# Editing a nanobody against a bacterial carrier domain

The starting design is a 115-residue nanobody (VHH) modelled against a helical face of a bacterial carrier domain-containing protein. All structures here are predictions, and the binding outcomes are computed from them rather than measured.

Target: MNTIEEFVIKFAEQFESEDRESIKASTRYKDLEEWDSLTVLTIISMVNSTYNVELIGADVRGANTVEELYNLVVSRM

Starting design: QVQLVESGGGLVQAGGSLRLSCAASGFSIKDRASAWYRQAPGKEREWVAAINPDGRRTKYADSVKGRFTISRDNAKNTVYLQMNSLKPEDTAVYYCYVLGDGNYWGQGTQVTVSA

Structure prediction before any mutation:
């Protein structure tokens, strides 16, 4: 099951702060308070384990919203 | 030459401890997040622990919380994993990872925990 709603849930699970509750498909994730290189790392790990897609740091930095990252992931499945 | 070299693996009895080291050469880790992954025979590689560049924020997989501690010494260009209260299910090849524009991986070190 490869829905954007599922991706948003998995993406949000990488956050431990109040940011987790605010995350939607339209969220510009680089603006989140908890956004840093550690969060980039855990998102790459989640995408690899859940979708079998290997992202690099540049991929995550190159997209701006959760939905844009989802579209990139799906395009590489 | 850019390289990550893991060390400190081995055979240990359940309940024991090991400390893994990951020494970087050819580049500096001080501005980069790092992590440990592991892969057991017949399983997918899984994330274990991660640490931010200055070492102040860490995250752990639920299966290792309270038993494993990730740390770093940026002056030595090295990342560590202290593994306590080891269980047979911790048996795996452990890989060091450093986040960059691409990804930097070590070659792995075997950890075997006997019952």
């Amino acid at each position: 099951m490869n829905t954007i709603e599922e991706f948003v849930i998995k993406f949000a699970e990488q956050f431990e702060s109040e940011d987790r509750e605010s995350i939607k498909a339209s969220t510009r994730y680089k603006d989140l308070e908890e956004w840093d290189s550690l969060t980039v790392l855990t998102i790459i790990s989640m995408v690899n384990s859940t979708y079998n897609v290997e992202l690099i740091g540049a991929d995550v930095r190159g997209a701006n919203t959760v939905e844009e990252l989802y579209n990139l992931v799906v395009s590489r499945m | 030459q850019v390289q990550l070299v893991e060390s400190g693996g081995g055979l240990v009895q359940a309940g024991g401890s090991l400390r893994l080291s990951c020494a970087a050469s050819g580049f500096s880790i001080k501005d980069r997040a790092s992590a440990w992954y592991r892969q057991a025979p017949g399983k997918e590689r899984e994330w274990v622990a991660a640490i931010n560049p200055d070492g102040r924020r860490t995250k752990y997989a639920d299966s290792v919380k309270g038993r494993f501690t990730i740390s770093r010494d940026n002056a030595k260009n090295t990342v560590y994993l202290q593994m306590n209260s080891l269980k047979p299910e911790d048996t795996a090849v452990y890989y060091c990872y450093v986040l960059g524009d691409g990804n930097y991986w070590g070659q792995g070190t075997q950890v075997t925990v006997s019952a």

Numbering runs sequentially along each chain and follows no antibody scheme. The binder's Ala33, Ala35, Asn52, Tyr97 and Leu99 rest against the target's Ser37, Leu38, Val40 and Leu41, while framework Tyr37 meets target Ser45. On one side, CDR2's Arg57 and Lys59 form salt bridges with the target's Glu34 and Asp36. On the other, CDR3's Asp101 pairs with target Arg61, and its Asn103 lies on target Ile56 and hydrogen-bonds to the Leu55 backbone.

Each step edits the incumbent, the best design so far, and is compared with it.

## 1. Positions 34 and 50

Consider phenylalanine in place of Ser34 with valine in place of Ala50. Predicted affinity falls. Both original residues only graze target Leu41, with Ala50 also near target Leu38. The variant has no reliable pose, so crowding is a guess and neither edit can be singled out.

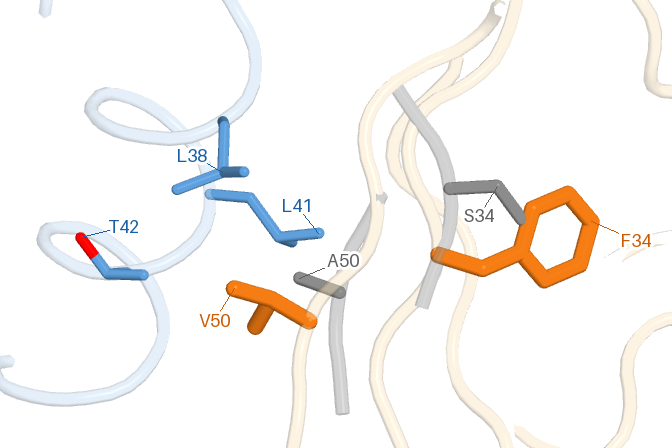
Phe34 and Val50 near target Leu38, Leu41 and Thr42, with old side chains gray, new ones orange and target residues blue. Each close-up shows one of several predicted models, with close polar atoms joined by dashes; a bond that most other predictions lack is treated as absent in the text.

## 2. Positions 58 and 99

Valine in place of Thr58, with threonine in place of Leu99, weakens predicted affinity. Thr58 hardly reaches the target, whereas Leu99 lies against its Ser37 and Val40. Threonine may be too short to replace that contact, but the variant's placement is uncertain.

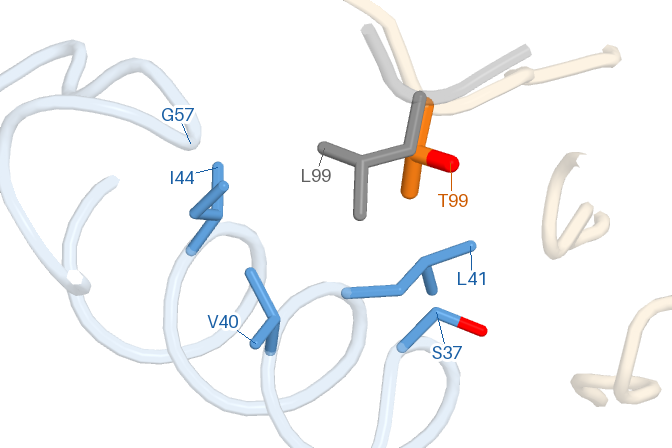
Threonine in place of Leu99, near target Ser37, Val40 and Leu41.

## 3. Positions 57 and 99

Tyrosine in place of both Arg57 and Leu99 is predicted to rank below the incumbent. No dependable pose emerges. Tyrosine cannot keep Arg57's salt bridges to target Glu34 and Asp36, and it puts a rigid ring where Leu99 meets target Val40. Either could matter.

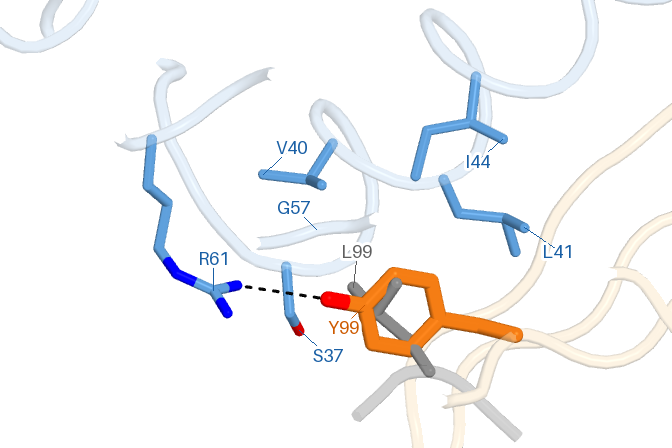
Tyrosine in place of Leu99, near target Ser37, Val40 and Arg61.

## 4. Position 102

Taken alone, aspartate in place of Gly102 is expected to bind about as tightly as the incumbent. Glycine brushes target Ile56, and aspartate finds no lasting partner, so little seems lost or gained.

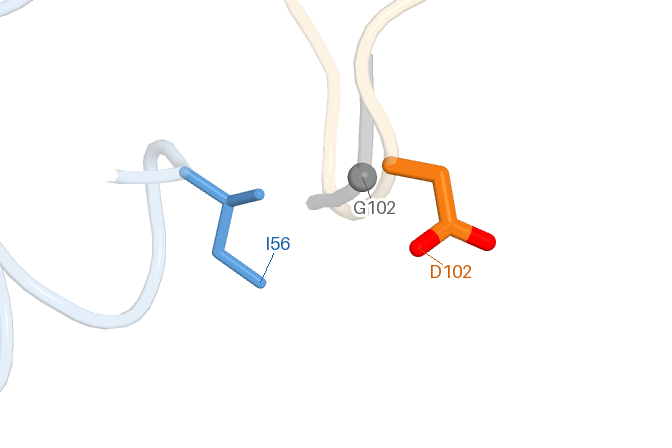
Aspartate in place of Gly102, with target Ile56.

## 5. Positions 58 and 102

For serine in place of Thr58 and alanine in place of Gly102, the prediction is essentially unchanged affinity. Serine skims target Leu38 as threonine does, and alanine has no consistent contact. Both positions appear peripheral.

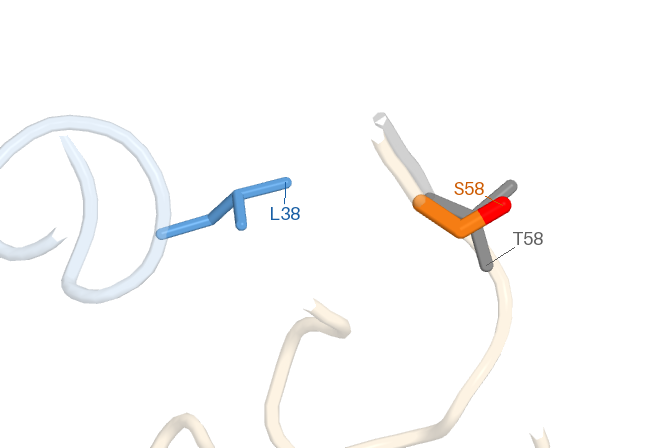
Serine in place of Thr58, with target Leu38.

## 6. Positions 34 and 52

Alanine in place of Ser34, with serine in place of Asn52, does little to predicted binding. Position 34 stays marginal to target Leu41, and the shorter serine still reaches target Leu38. Asparagine's amide therefore seems dispensable.

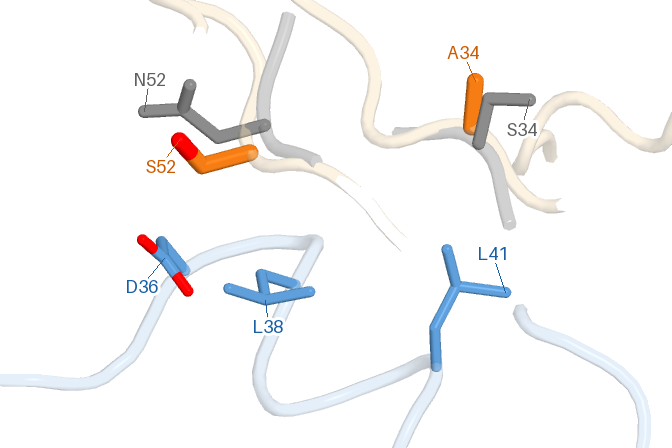
Ala34 and Ser52, near target Asp36, Leu38 and Leu41.

## 7. Positions 34 and 99

Consider alanine in place of Ser34 with glutamate in place of Leu99. Predicted affinity rises, and this becomes the incumbent.

Leucine offers only packing against the target's Ser37 and Val40. Glutamate lays its carbon chain along Val40 and Leu41 while its carboxylate hydrogen-bonds to Ser37 and pairs with Arg61, suiting a greasy patch with a polar rim. The binder's Ala33 also gains target Leu38. Ala34 stays marginal, so glutamate is the likelier contributor, though it is not tested alone.

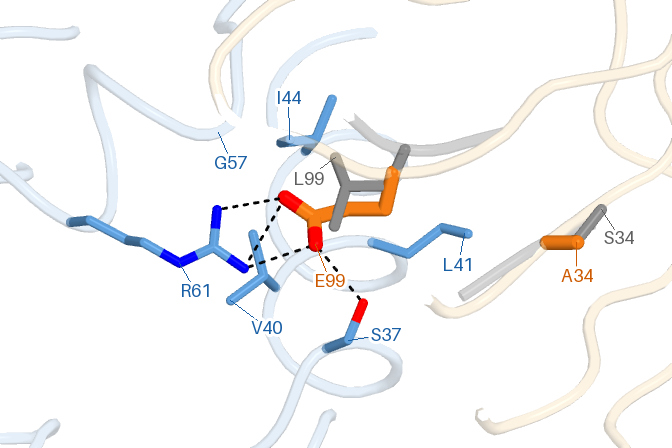
Ala34 and Glu99, near target Ser37, Val40, Leu41 and Arg61.

## 8. Position 50

Valine in place of Ala50 sharply weakens predicted affinity. Alanine sits just at the edge of target Leu38 and Leu41, and with valine the complex has no trustworthy pose. Valine branches right beside the backbone, a shape that may fit badly here and may also have hurt step 1.

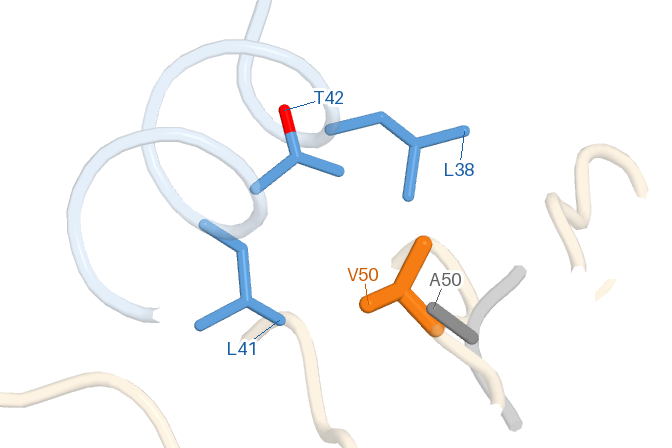
Valine in place of Ala50, near target Leu38, Leu41 and Thr42.

## 9. Positions 51 and 102

Methionine in place of Ile51, with tryptophan in place of Gly102, is predicted to stand level with the incumbent, which stays. Old and new residues alike only skim the target, at Leu38 and Ile56 respectively. The binder's Asp101 picks up target Ala58 without evident benefit.

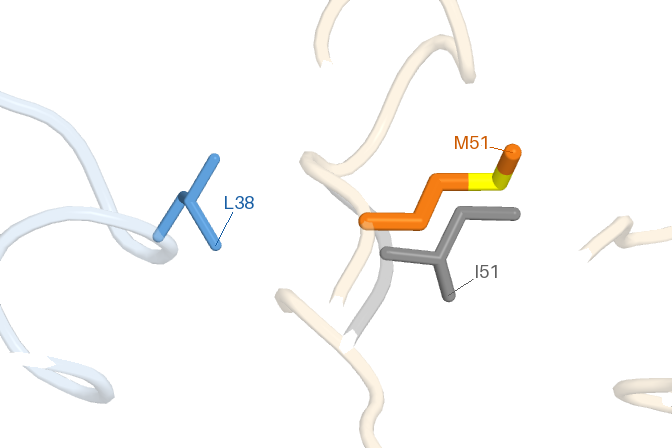
Methionine in place of Ile51, with target Leu38.

## 10. Positions 35 and 103

The variant with glutamine in place of Ala35 and alanine in place of Asn103 is expected to bind far less tightly. Its pose is unresolved. Glutamine brings polar bulk to where Ala35 meets target Leu41, and alanine removes most of the side chain lying on target Ile56. The effects cannot be separated.

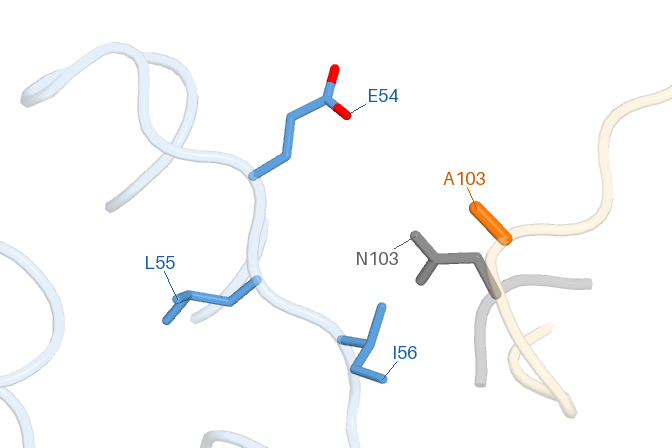
Alanine in place of Asn103, near target Glu54, Leu55 and Ile56.

## 11. Position 33

For tyrosine in place of Ala33, the prediction is a large loss of affinity. Alanine nestles against the target's Ser37, Leu38 and Leu41, close enough for a backbone hydrogen bond to Ser37. The variant has no convincing pose, probably because this space cannot hold a ring.

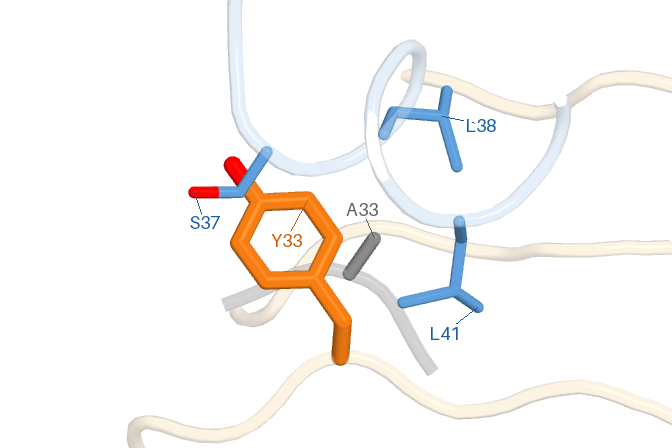
Tyrosine in place of Ala33, near target Ser37, Leu38 and Leu41.

## 12. Positions 31 and 103

Arginine in place of Asp31, with methionine in place of Asn103, greatly reduces predicted binding. Asp31 only grazes target Ser37, while Asn103 rests on target Ile56. The pose becomes uncertain, as in step 10. Losing Asn103 is the common thread, though the charge reversal at 31 could also matter.

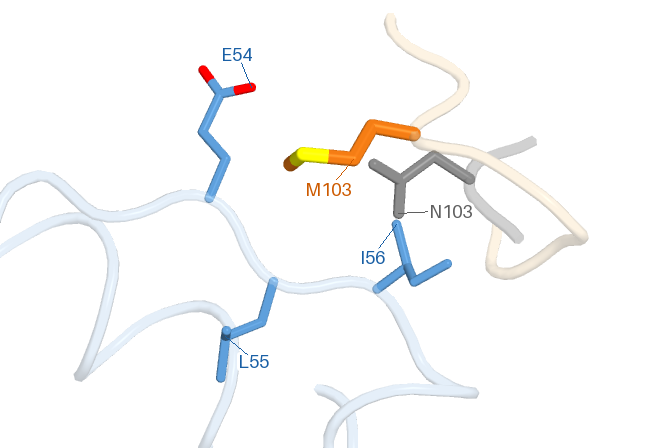
Methionine in place of Asn103, near target Glu54, Leu55 and Ile56.

## 13. Position 35

Consider isoleucine in place of Ala35. Predicted affinity drops steeply. Isoleucine still meets target Leu41, but the binder's Ala33 loses its hydrogen bond to target Ser37 and its packing on Leu38 and Leu41. A new contact from Lys59 to target Leu38 does not compensate. The extra bulk seems to prop the surfaces apart.

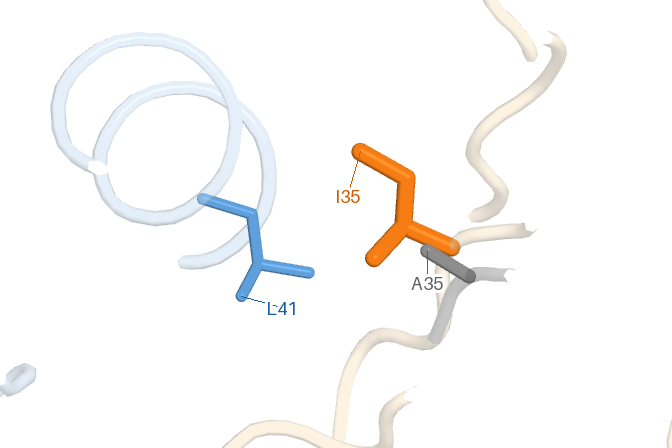
Isoleucine in place of Ala35, with target Leu41.

## 14. Positions 32 and 99

Phenylalanine in place of Arg32, with leucine in place of Glu99, weakens predicted affinity. Position 32 goes from grazing the target to no stable contact. Leucine covers target Val40, Leu41 and Ile44 but gives up the bonds to Ser37 and Arg61, and the binder's Ala33 loses its own bond to Ser37. Those polar links appear to outweigh extra packing, although the edits are not separated.

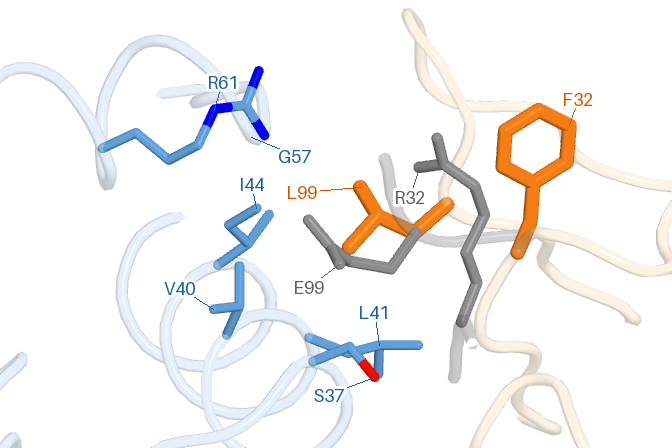
Phe32 and Leu99, near target Ser37, Val40, Leu41, Ile44 and Arg61.

## 15. Positions 50 and 52

Leucine in place of Ala50, with threonine in place of Asn52, is predicted to rank above the incumbent and replaces it.

Leucine sits against target Leu41, which alanine scarcely reaches, and threonine keeps the contact with target Leu38. The fit shifts: the binder's Trp47 gains target Thr42, and Gly100 bonds backbone to backbone with target Ala58. Meanwhile the binder's Ala33 loses its Ser37 bond and Leu38 contact, and Ala35 leaves Leu41. Leucine branches farther out than valine, which may explain the contrast with step 8, but the gain belongs to the pair.

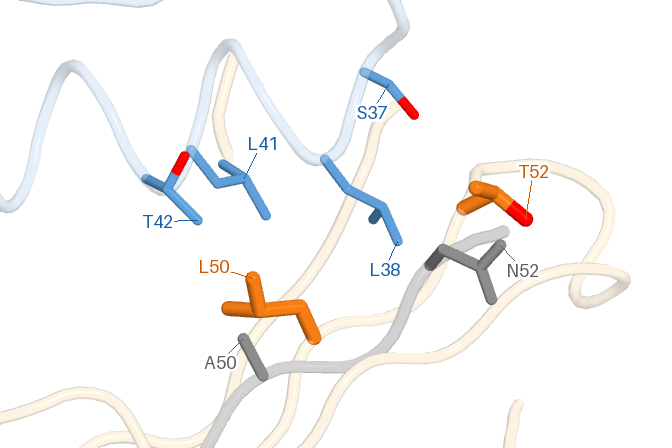
Leu50 and Thr52, near target Ser37, Leu38, Leu41 and Thr42.

## 16. Positions 52 and 97

With serine in place of Thr52 and isoleucine in place of Tyr97, the binder is expected to hold far less tightly. Serine keeps target Leu38, but isoleucine loses tyrosine's contact with target Leu41. The binder's Ala33 regains its earlier contacts, while Trp47 loses target Thr42, Gly100 its bond to Ala58 and Asn103 its bond to Leu55. Since serine is tolerated in step 6, the missing ring is the likelier cause.

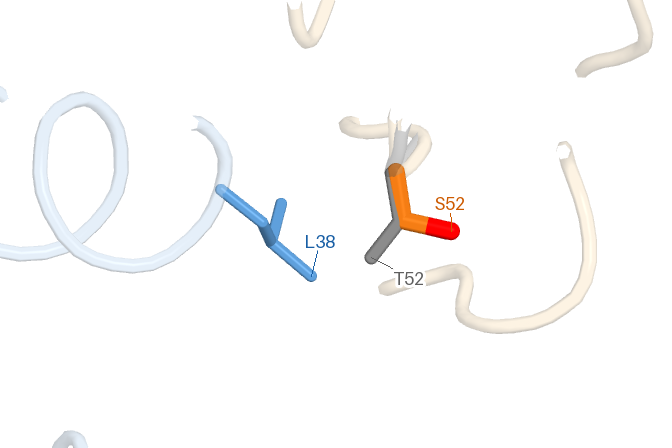
Serine in place of Thr52, with target Leu38 and the old binder laid onto the new pose.

## 17. Positions 99 and 100

For leucine in place of Glu99 and threonine in place of Gly100, the prediction is a loss of affinity. Leucine touches target Val40 and Leu41 but cannot pair with Arg61. Threonine forfeits glycine's backbone bonds to target Gly57 and Ala58, and the binder's Asn103 loses its bond to Leu55. New salt bridges from the binder's Asp101 and Arg45, to target Arg61 and Glu54, apparently fall short of replacing them.

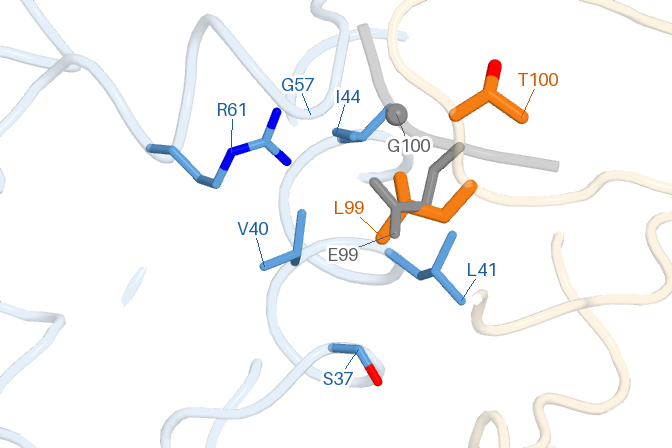
Leu99 and Thr100, near target Val40, Leu41, Gly57 and Arg61.

## 18. Position 102

Arginine in place of Gly102 enhances predicted binding and is carried forward. Like glycine, it only brushes target Ile56, so the contacts do not explain the gain.

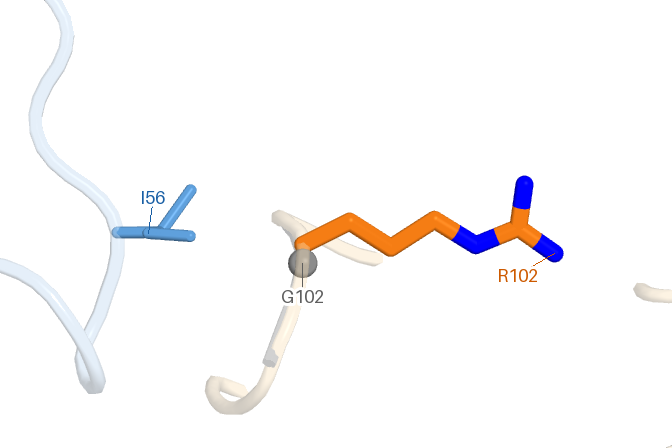
Arginine in place of Gly102, with target Ile56.

## 19. Positions 53 and 100

Consider threonine in place of Pro53 with isoleucine in place of Gly100. Predicted affinity falls sharply. Position 53 remains marginal to target Ser37. Isoleucine loses the backbone bonds to target Gly57 and Ala58, although the binder's Glu99 now touches Gly57. Together with step 17, this suggests that a side chain at 100 obstructs the backbones' close approach.

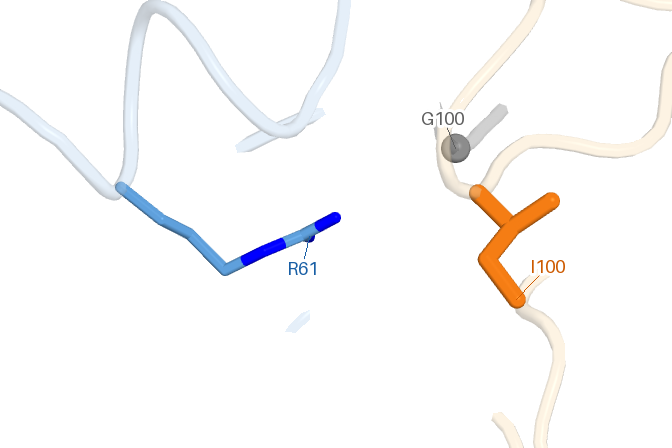
Isoleucine in place of Gly100, with target Arg61.

## The best design

The design from step 18 is the overall best, with a confidently modelled interface and far better predicted binding than the start. It carries Ala34, Leu50, Thr52, Glu99 and Arg102.

Final design: QVQLVESGGGLVQAGGSLRLSCAASGFSIKDRAAAWYRQAPGKEREWVALITPDGRRTKYADSVKGRFTISRDNAKNTVYLQMNSLKPEDTAVYYCYVEGDRNYWGQGTQVTVSA

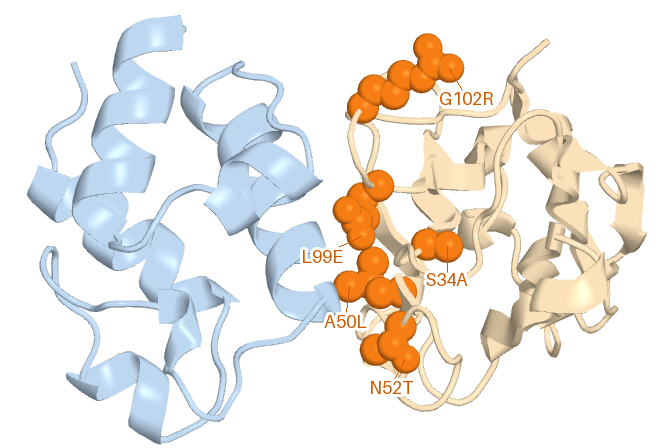
The whole final complex, with the target pale blue, the binder pale orange and side chains that differ from the start as orange spheres.

## What this target wants

The predictions favor a close, mostly nonpolar fit over the target's Leu38 and Leu41. The binder supplies it with small Ala33, leucine at 50, a compact residue at 52 and the ring of Tyr97, with Trp47 alongside on target Thr42. Ala35 is best kept small too.

Around that core, they favor matched charges: binder Arg57 with target Asp36, Lys59 with Glu16, and Glu99 with Arg61. In CDR3, Gly100 bonds to the backbone of target Gly57 and Ala58, and Asn103 to that of Leu55. Arginine is favored at 102, for reasons that remain unclear.

Single edits argue against tyrosine at 33, isoleucine at 35 and valine at 50. Paired edits, less conclusively, argue against replacing Tyr97, Glu99, Gly100 or Asn103.